The site on the energy transducer TonB from Cytophagales poses a mixed chemical problem. Aliphatic and aromatic side chains from helix and strand lie near positively charged arginine and lysine, so a binder must deal with both oily surface and groups that are costly to remove from water. The binder here is a 120-residue nanobody. Every structure and every change in binding described below is a prediction, and none comes from measurement.

Target sequence: MHVEVMPEFAGGINALRQYMQRNLRYPKQALTNAVSGKVFVSFTVQADGSISDVQVMKGLGYGTDEEATRVVSSMPAWTPGRQNSRPVAVRYTLPITFQYQ

Starting nanobody: QVQLQESGGGLVQAGGSLRLSCAASGSTEFIIAMGWYRQAPGKEREQVAGINFKDRRKYADSVKGRFTISRDNDTVYLQMNSLKPEDTAVYYCAAGLFWADFDSRKPAYWGQGTQVTVSS

Predicted structure:
Amino acid sequence: MHVEVMPEFAGGINALRQYMQRNLRYPKQALTNAVSGKVFVSFTVQADGSISDVQVMKGLGYGTDEEATRVVSSMPAWTPGRQNSRPVAVRYTLPITFQYQ
Amino acid sequence: QVQLQESGGGLVQAGGSLRLSCAASGSTEFIIAMGWYRQAPGKEREQVAGINFKDRRKYADSVKGRFTISRDNDTVYLQMNSLKPEDTAVYYCAAGLFWADFDSRKPAYWGQGTQVTVSS
């Protein structure tokens, strides 16, 4: 769903990147099997900014789906989307990147 | 920021083929879709093809059956077969973030464009 003002992670894209860097854990099973790539997780930013209905849309397995779900579910409240000057619920699909070093 | 680098454009006779490539680099972690647009002189820029994270493909009616979009990680390709003079345009690679850019910029990133010229 696309609205006049889209939801934002507090502090913007740099803050979201930092949140992921600080909180995302590489599952041991994925690391052992050299699994890397993106897990796509959908969720709803509610009108009050809370995160709900977290769902993996495309996963990698090896524990990555569960870890991506955990990280998305643990996000602090977002600034909600707005339509006609009212906060509204908006659904996103966020790529969660697993890249081993 | 995301940088998009196109290649593969050029001059070709009608009926010929070209393959365009576009590599995304930089902050690519939030890209959810990539695609190709084109702009002919005196016309508005139009979407030619798009591909999302589920590999769902979309094509302009004018290119269906002739053009094929494909993706390998952060690189997108456009195979253009049975080219017509009407396909002559600057072709732009574009990338969409999982929504619009949080920095209040436009929702898509664009390449510099590559010229495709189809002679009759």

Numbering is sequential along each chain and follows no antibody scheme. Each design is made from, and compared with, the best so far, called the working design.

## Design 1: Glu29→Gly

Glu29→Gly, in the binder's CDR1 loop, ranks far worse. The glutamate forms a salt bridge with Arg17 on a target helix, whereas the glycine variant cannot be placed reliably. Loss of the charge pair is a likely cause, and a more flexible backbone may add to it.

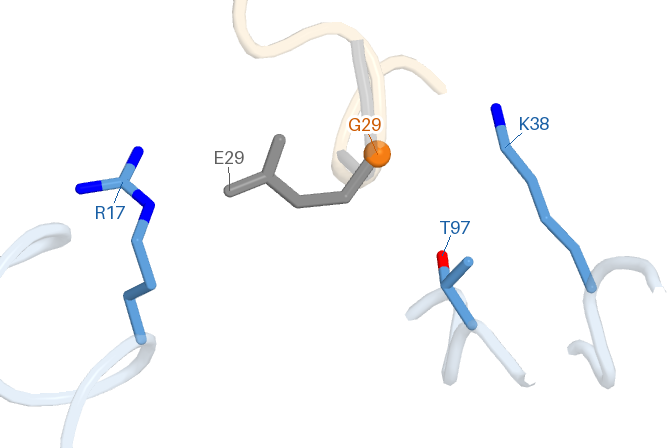
Glu29→Gly, with the old side chain in gray, the new residue in orange and target Arg17, Lys38 and Thr97 in blue. Dashes in these pictures mark polar contacts in a single prediction; the discussion ignores those that don't recur across predictions.

## Design 2: Thr28→Trp + Ile32→Asn

Thr28→Trp + Ile32→Asn gives a much poorer predicted binder. In CDR1, Thr28 makes a backbone hydrogen bond with target Lys38, and Ile32 rests against target Thr93. The variant has no dependable pose. A bulky indole could crowd the loop, or a polar amide could spoil the isoleucine's packing, but the effects cannot be separated.

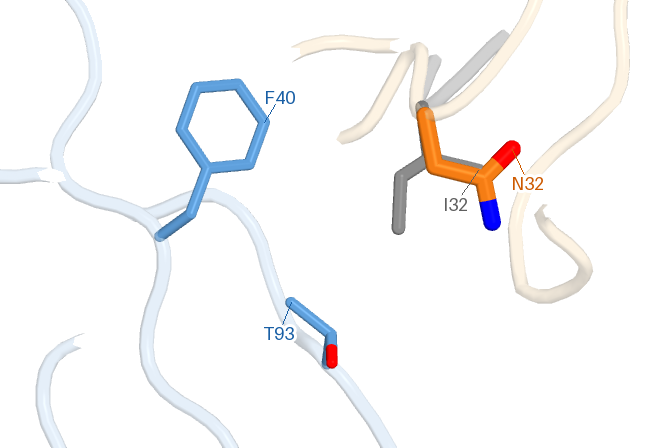
Ile32→Asn near target Phe40 and Thr93, with the variant laid onto the earlier pose.

## Design 3: Pro107→Tyr + Ala108→Asp

With Pro107→Tyr + Ala108→Asp, the modelled interface improves. Neither CDR3 position holds a steady contact with the target, before or after. Elsewhere, binder Glu29 gains packing against target Arg17 and binder Lys106 against target His2, while binder Phe98 loses it with target Pro95. The benefit may come indirectly through loop shape, and neither substitution can be credited alone. Both enter the working design.

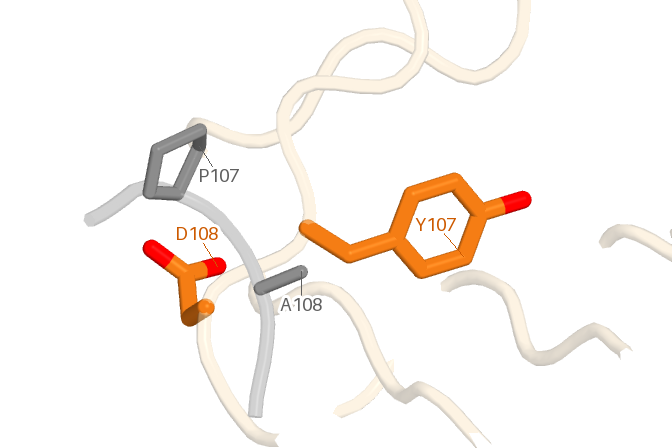
Pro107→Tyr + Ala108→Asp, with the old binder laid onto the new pose and no target residue close enough to draw.

## Design 4: Trp99→Ala

Trp99→Ala is predicted to weaken binding. The CDR3 indole lies against target Ile13 and Tyr92, while alanine only grazes target Arg91 and Tyr92. New contacts appear, including a backbone hydrogen bond between binder Phe98 and target Thr93, but the salt bridge from framework Asp74 to target Lys38 is among those lost. The gains apparently do not repay the missing aromatic surface, and Trp99 stays.

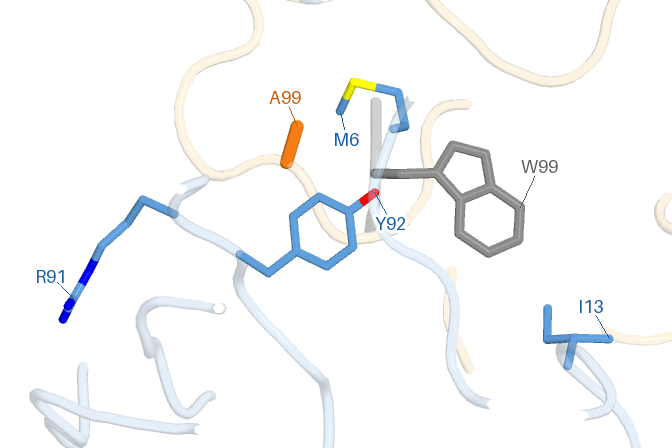
Trp99→Ala with target Met6, Ile13, Arg91 and Tyr92.

## Design 5: Phe30→Leu + Ile31→His

Phe30→Leu + Ile31→His is far inferior by the score. In CDR1, Phe30 nestles against target Ile13, Leu16, Arg17 and Leu94, spanning helix and strand, while Ile31 just brushes target Lys38 and Pro95. No trustworthy pose emerges for the variant. Leucine is hydrophobic but may be too small to replace the flat ring, although the histidine could also be responsible.

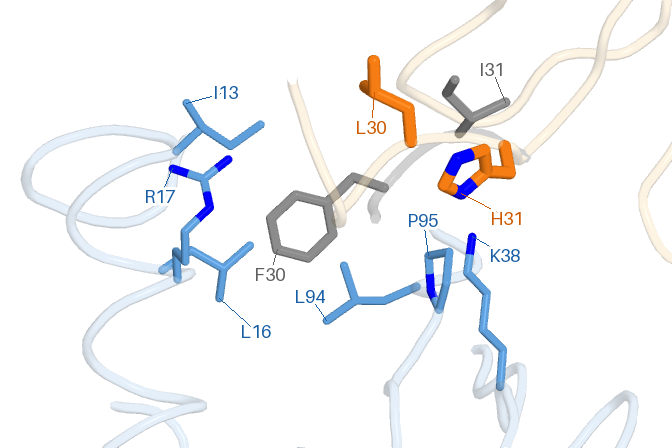
Phe30→Leu + Ile31→His laid onto the earlier pose, with target Ile13, Leu16, Arg17, Lys38, Leu94 and Pro95.

## Design 6: Phe30→Tyr

Phe30→Tyr ranks much worse. The only addition is a hydroxyl, yet the packing against target Ile13, Leu16, Arg17 and Leu94 gives way to an uncertain placement of the binder. This largely nonpolar spot plausibly offers neither room nor a hydrogen-bond partner at the tip of the ring.

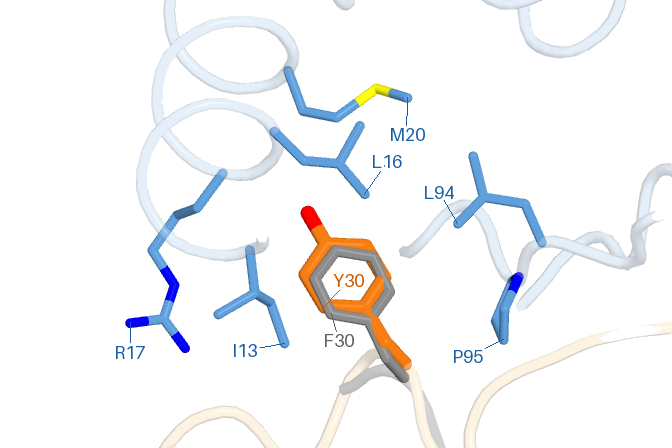
Phe30→Tyr among target Ile13, Leu16, Arg17, Met20, Leu94 and Pro95.

## Design 7: Phe53→Tyr + Lys54→His

Phe53→Tyr + Lys54→His leaves predicted binding essentially unchanged. In CDR2, tyrosine keeps the phenylalanine's packing with target Phe40, Met57, Lys58 and Thr93, and its backbone hydrogen bond with that lysine. His54 only skims target Met57 and Lys58, where Lys54 leans on the methionine, and binder Lys106 loses its packing with target His2. A hydroxyl seems tolerable here, unlike at position 30, but neither substitution is kept.

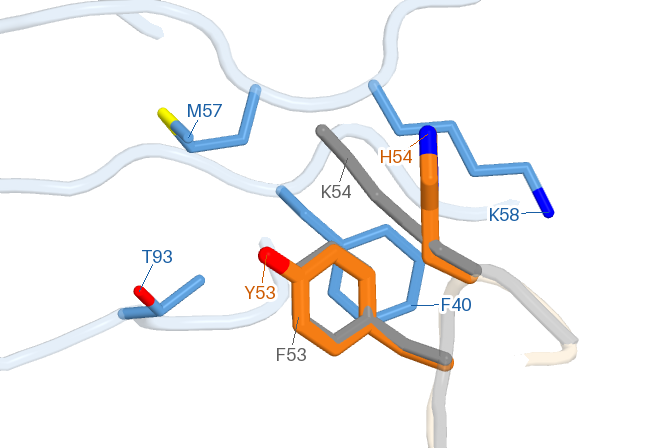
Phe53→Tyr + Lys54→His beside target Phe40, Met57, Lys58 and Thr93.

## Design 8: Glu29→Asp

Glu29→Asp yields a better predicted binder. Aspartate, one methylene shorter, retains the salt bridge with target Arg17 but gives up the glutamate's packing against it. The contacts alone do not explain the gain, though a shorter side chain may sacrifice less freedom in forming the same charge pair. Asp29 joins the working design.

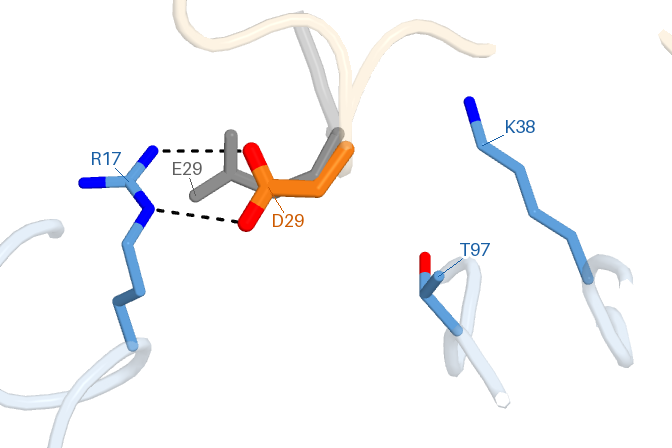
Glu29→Asp with target Arg17, Lys38 and Thr97.

## Design 9: Phe98→Gly + Asp101→Pro

The modelled interface deteriorates sharply with Phe98→Gly + Asp101→Pro. In CDR3, Phe98 sits among target Leu16, Trp78, Tyr92 and Leu94, and Asp101 lies against target His2. The variant finds no convincing pose. Removing the ring would leave that hydrophobic cluster uncovered, and proline may also distort the loop.

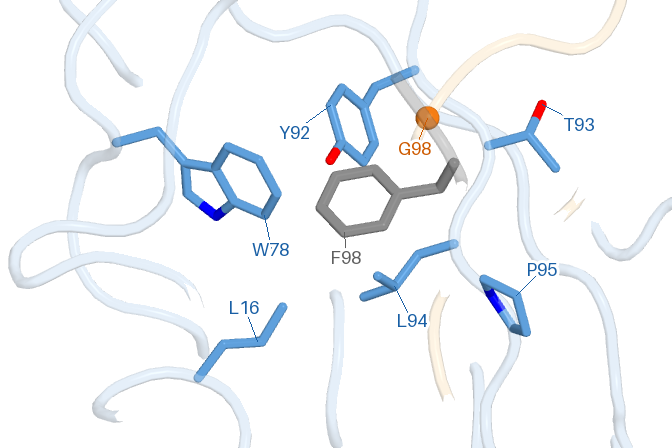
Phe98→Gly with target Leu16, Trp78, Tyr92, Thr93, Leu94 and Pro95.

## Design 10: Ala100→Gln

Ala100→Gln is predicted to weaken binding greatly. The CDR3 alanine makes only glancing contact with target His2, and glutamine makes no lasting contact at all. So small a difference does not account for the result. The loop may need a small residue here to hold its shape.

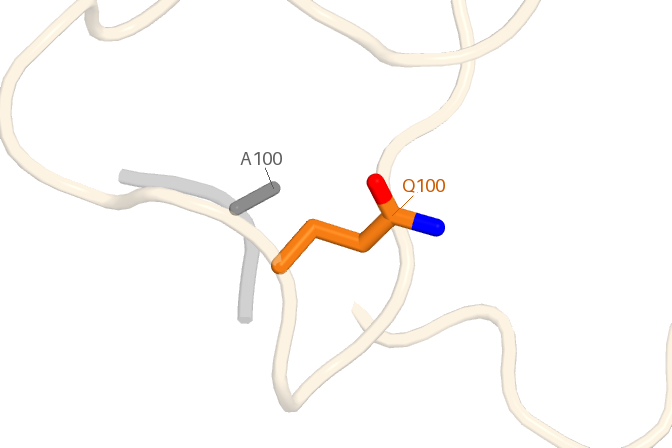
Ala100→Gln, with the old binder laid onto the new pose and no target residue near enough to show.

## Design 11: Phe30→Leu + Phe98→Pro

Phe30→Leu + Phe98→Pro ranks far below the working design. Of the target residues that each ring covers, Leu30 keeps only Ile13 and Pro98 only Tyr92. Binder Asp29 and Ile31 gain backbone hydrogen bonds with target Thr97 and Lys38, respectively, and binder Trp99 reaches target Met6. These seem a poor exchange for the lost hydrophobic packing, though each substitution's share is unknown.

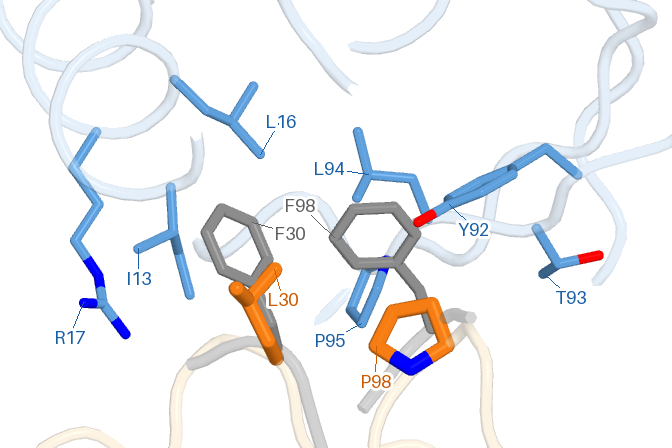
Phe30→Leu + Phe98→Pro with target Ile13, Leu16, Arg17, Tyr92, Thr93, Leu94 and Pro95.

## Design 12: Leu97→Val

Leu97→Val makes a much poorer predicted binder. The CDR3 leucine lightly touches target Ile13, and valine has no steady partner. Its neighbours shift: Phe98 trades target Trp78 for Ile13, and Trp99 loses target Ile13. In CDR1, the backbone hydrogen bond with target Lys38 passes from Thr28 to Asp29. Leucine may therefore position the aromatic residues in a way that the shorter, β-branched valine cannot.

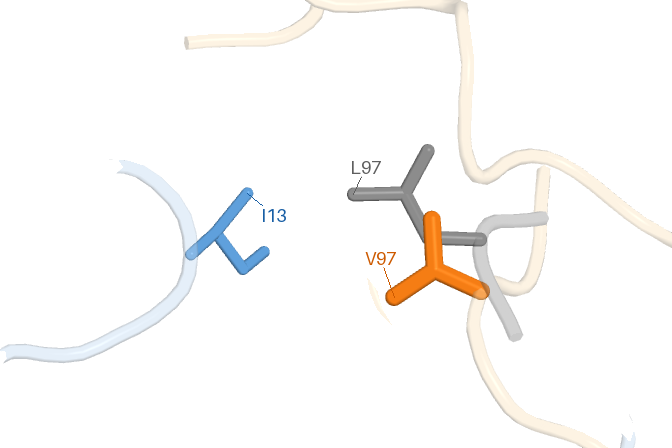
Leu97→Val next to target Ile13.

## Design 13: Phe98→Asn + Ala100→Met

By the score, Phe98→Asn + Ala100→Met is greatly inferior. Asn98 meets target Met6 and Tyr92 but lacks the ring's contacts with target Leu16, Trp78 and Leu94. Met100 grazes target Thr93 instead of His2, and binder Trp99 loses its packing with target Ile13 and Tyr92. A small amide probably suits this oily patch badly, but design 10 shows that changing Ala100 can be costly by itself.

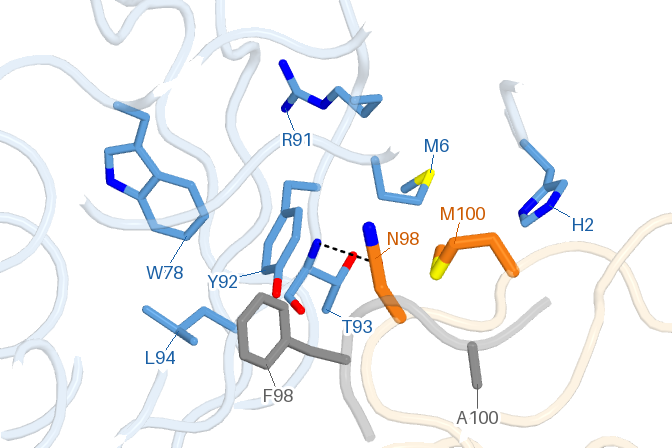
Phe98→Asn + Ala100→Met with target His2, Met6, Trp78, Arg91, Tyr92, Thr93 and Leu94.

## Design 14: Phe30→Arg

Predicted binding weakens severely with Phe30→Arg, and the variant has no reliable pose. In the ring's place, arginine would bring a positive charge against target Ile13, Leu16 and Leu94 and close to target Arg17. Both burial of the charge and repulsion are plausible penalties.

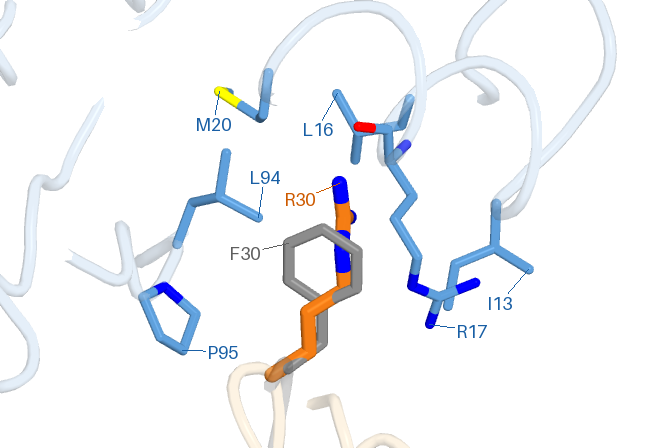
Phe30→Arg laid onto the earlier pose, with target Ile13, Leu16, Arg17, Met20, Leu94 and Pro95.

## Design 15: Ser27→Trp + Asp101→Leu

Ser27→Trp + Asp101→Leu ranks much worse. In CDR1, Ser27 hardly reaches target Arg17, whereas tryptophan spreads over target Ile13, Asn14 and Arg17. In CDR3, Leu101 loses the aspartate's contact with target His2. The cost could lie in accommodating the indole or in removing the acid, and added contact clearly does not guarantee a better design.

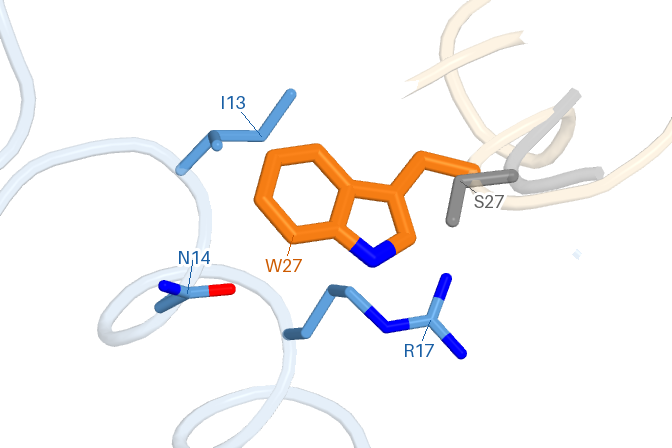
Ser27→Trp beside target Ile13, Asn14 and Arg17.

## Design 16: Ile32→Pro

Ile32→Pro causes a large deterioration of the modelled interface. Isoleucine rests on Thr93 in a target strand, while the proline variant cannot be positioned with confidence. Proline removes the branched side chain and the backbone NH, so it may disturb both the packing and the shape of CDR1.

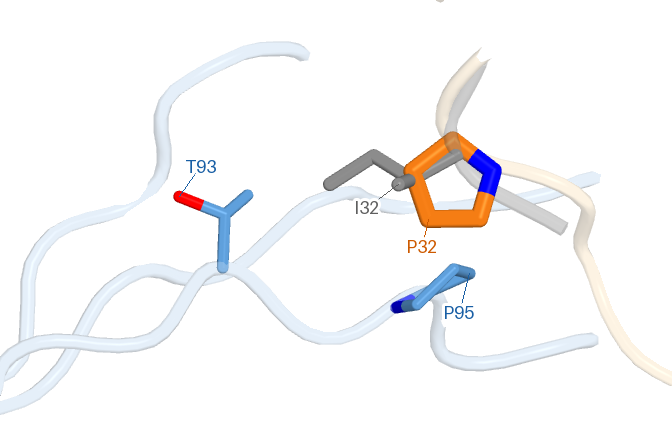
Ile32→Pro laid onto the earlier pose, with target Thr93 and Pro95.

## Design 17: Asp29→Thr

Asp29→Thr is a far poorer predicted binder. Threonine makes a backbone hydrogen bond with target Lys38 but cannot form the salt bridge with target Arg17. Since glycine and threonine both fare badly against an acidic residue, negative charge appears to be what matters here. Asp29 stays.

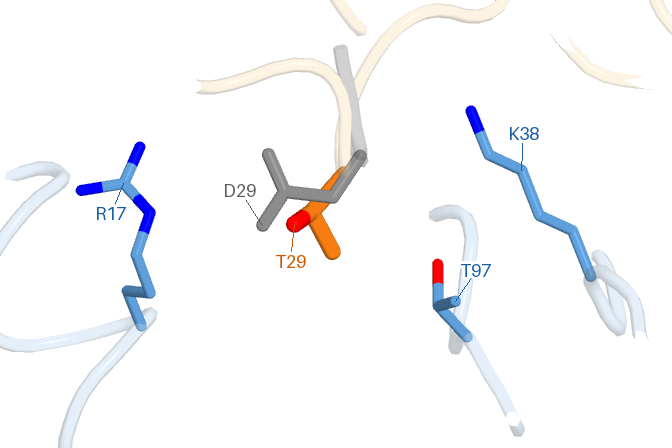
Asp29→Thr with target Arg17, Lys38 and Thr97.

## The final design

The best overall is design 8, which carries Glu29→Asp + Pro107→Tyr + Ala108→Asp. It ranks far better than the starting nanobody, and its interface is predicted with moderate confidence.

Final sequence: QVQLQESGGGLVQAGGSLRLSCAASGSTDFIIAMGWYRQAPGKEREQVAGINFKDRRKYADSVKGRFTISRDNDTVYLQMNSLKPEDTAVYYCAAGLFWADFDSRKYDYWGQGTQVTVSS

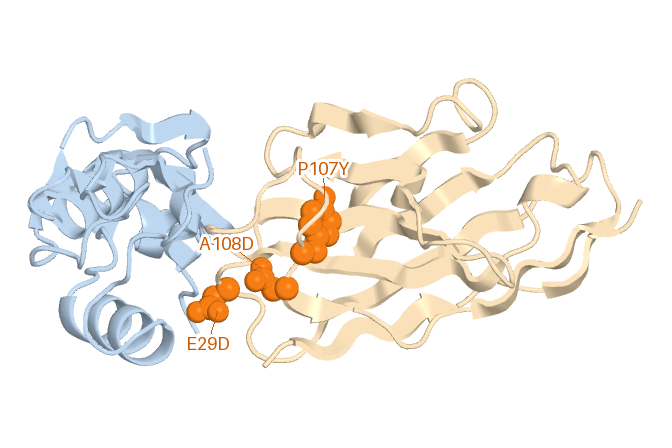
The whole final complex, with the target in pale blue, the binder in pale orange and the side chains that differ from the start as orange spheres.

## What this target wants

The predictions favor aromatic side chains on the hydrophobic surface between the target's helix and strand. Binder Phe30 and Phe98 share target Leu16 and Leu94, and binder Trp99 covers target Ile13 and Tyr92. Another ring at binder position 53 lies on target Phe40 and Met57, where tyrosine also appears acceptable. Binder position 29 is best given an acid to pair with target Arg17, with aspartate preferred over glutamate. Binder Thr28 and Asp74 engage target Lys38, though neither is tested alone.

Residues with little or no target contact also count, probably by shaping CDR3: the predictions favor Leu97, Ala100 and the pair Tyr107 and Asp108. They argue against a hydroxyl or positive charge at binder position 30, a neutral residue at 29, proline at 32 and alanine at 99. Every design that replaces Phe98 or Asp101 also ranks far worse, although always with a second substitution present, so both are best left in place.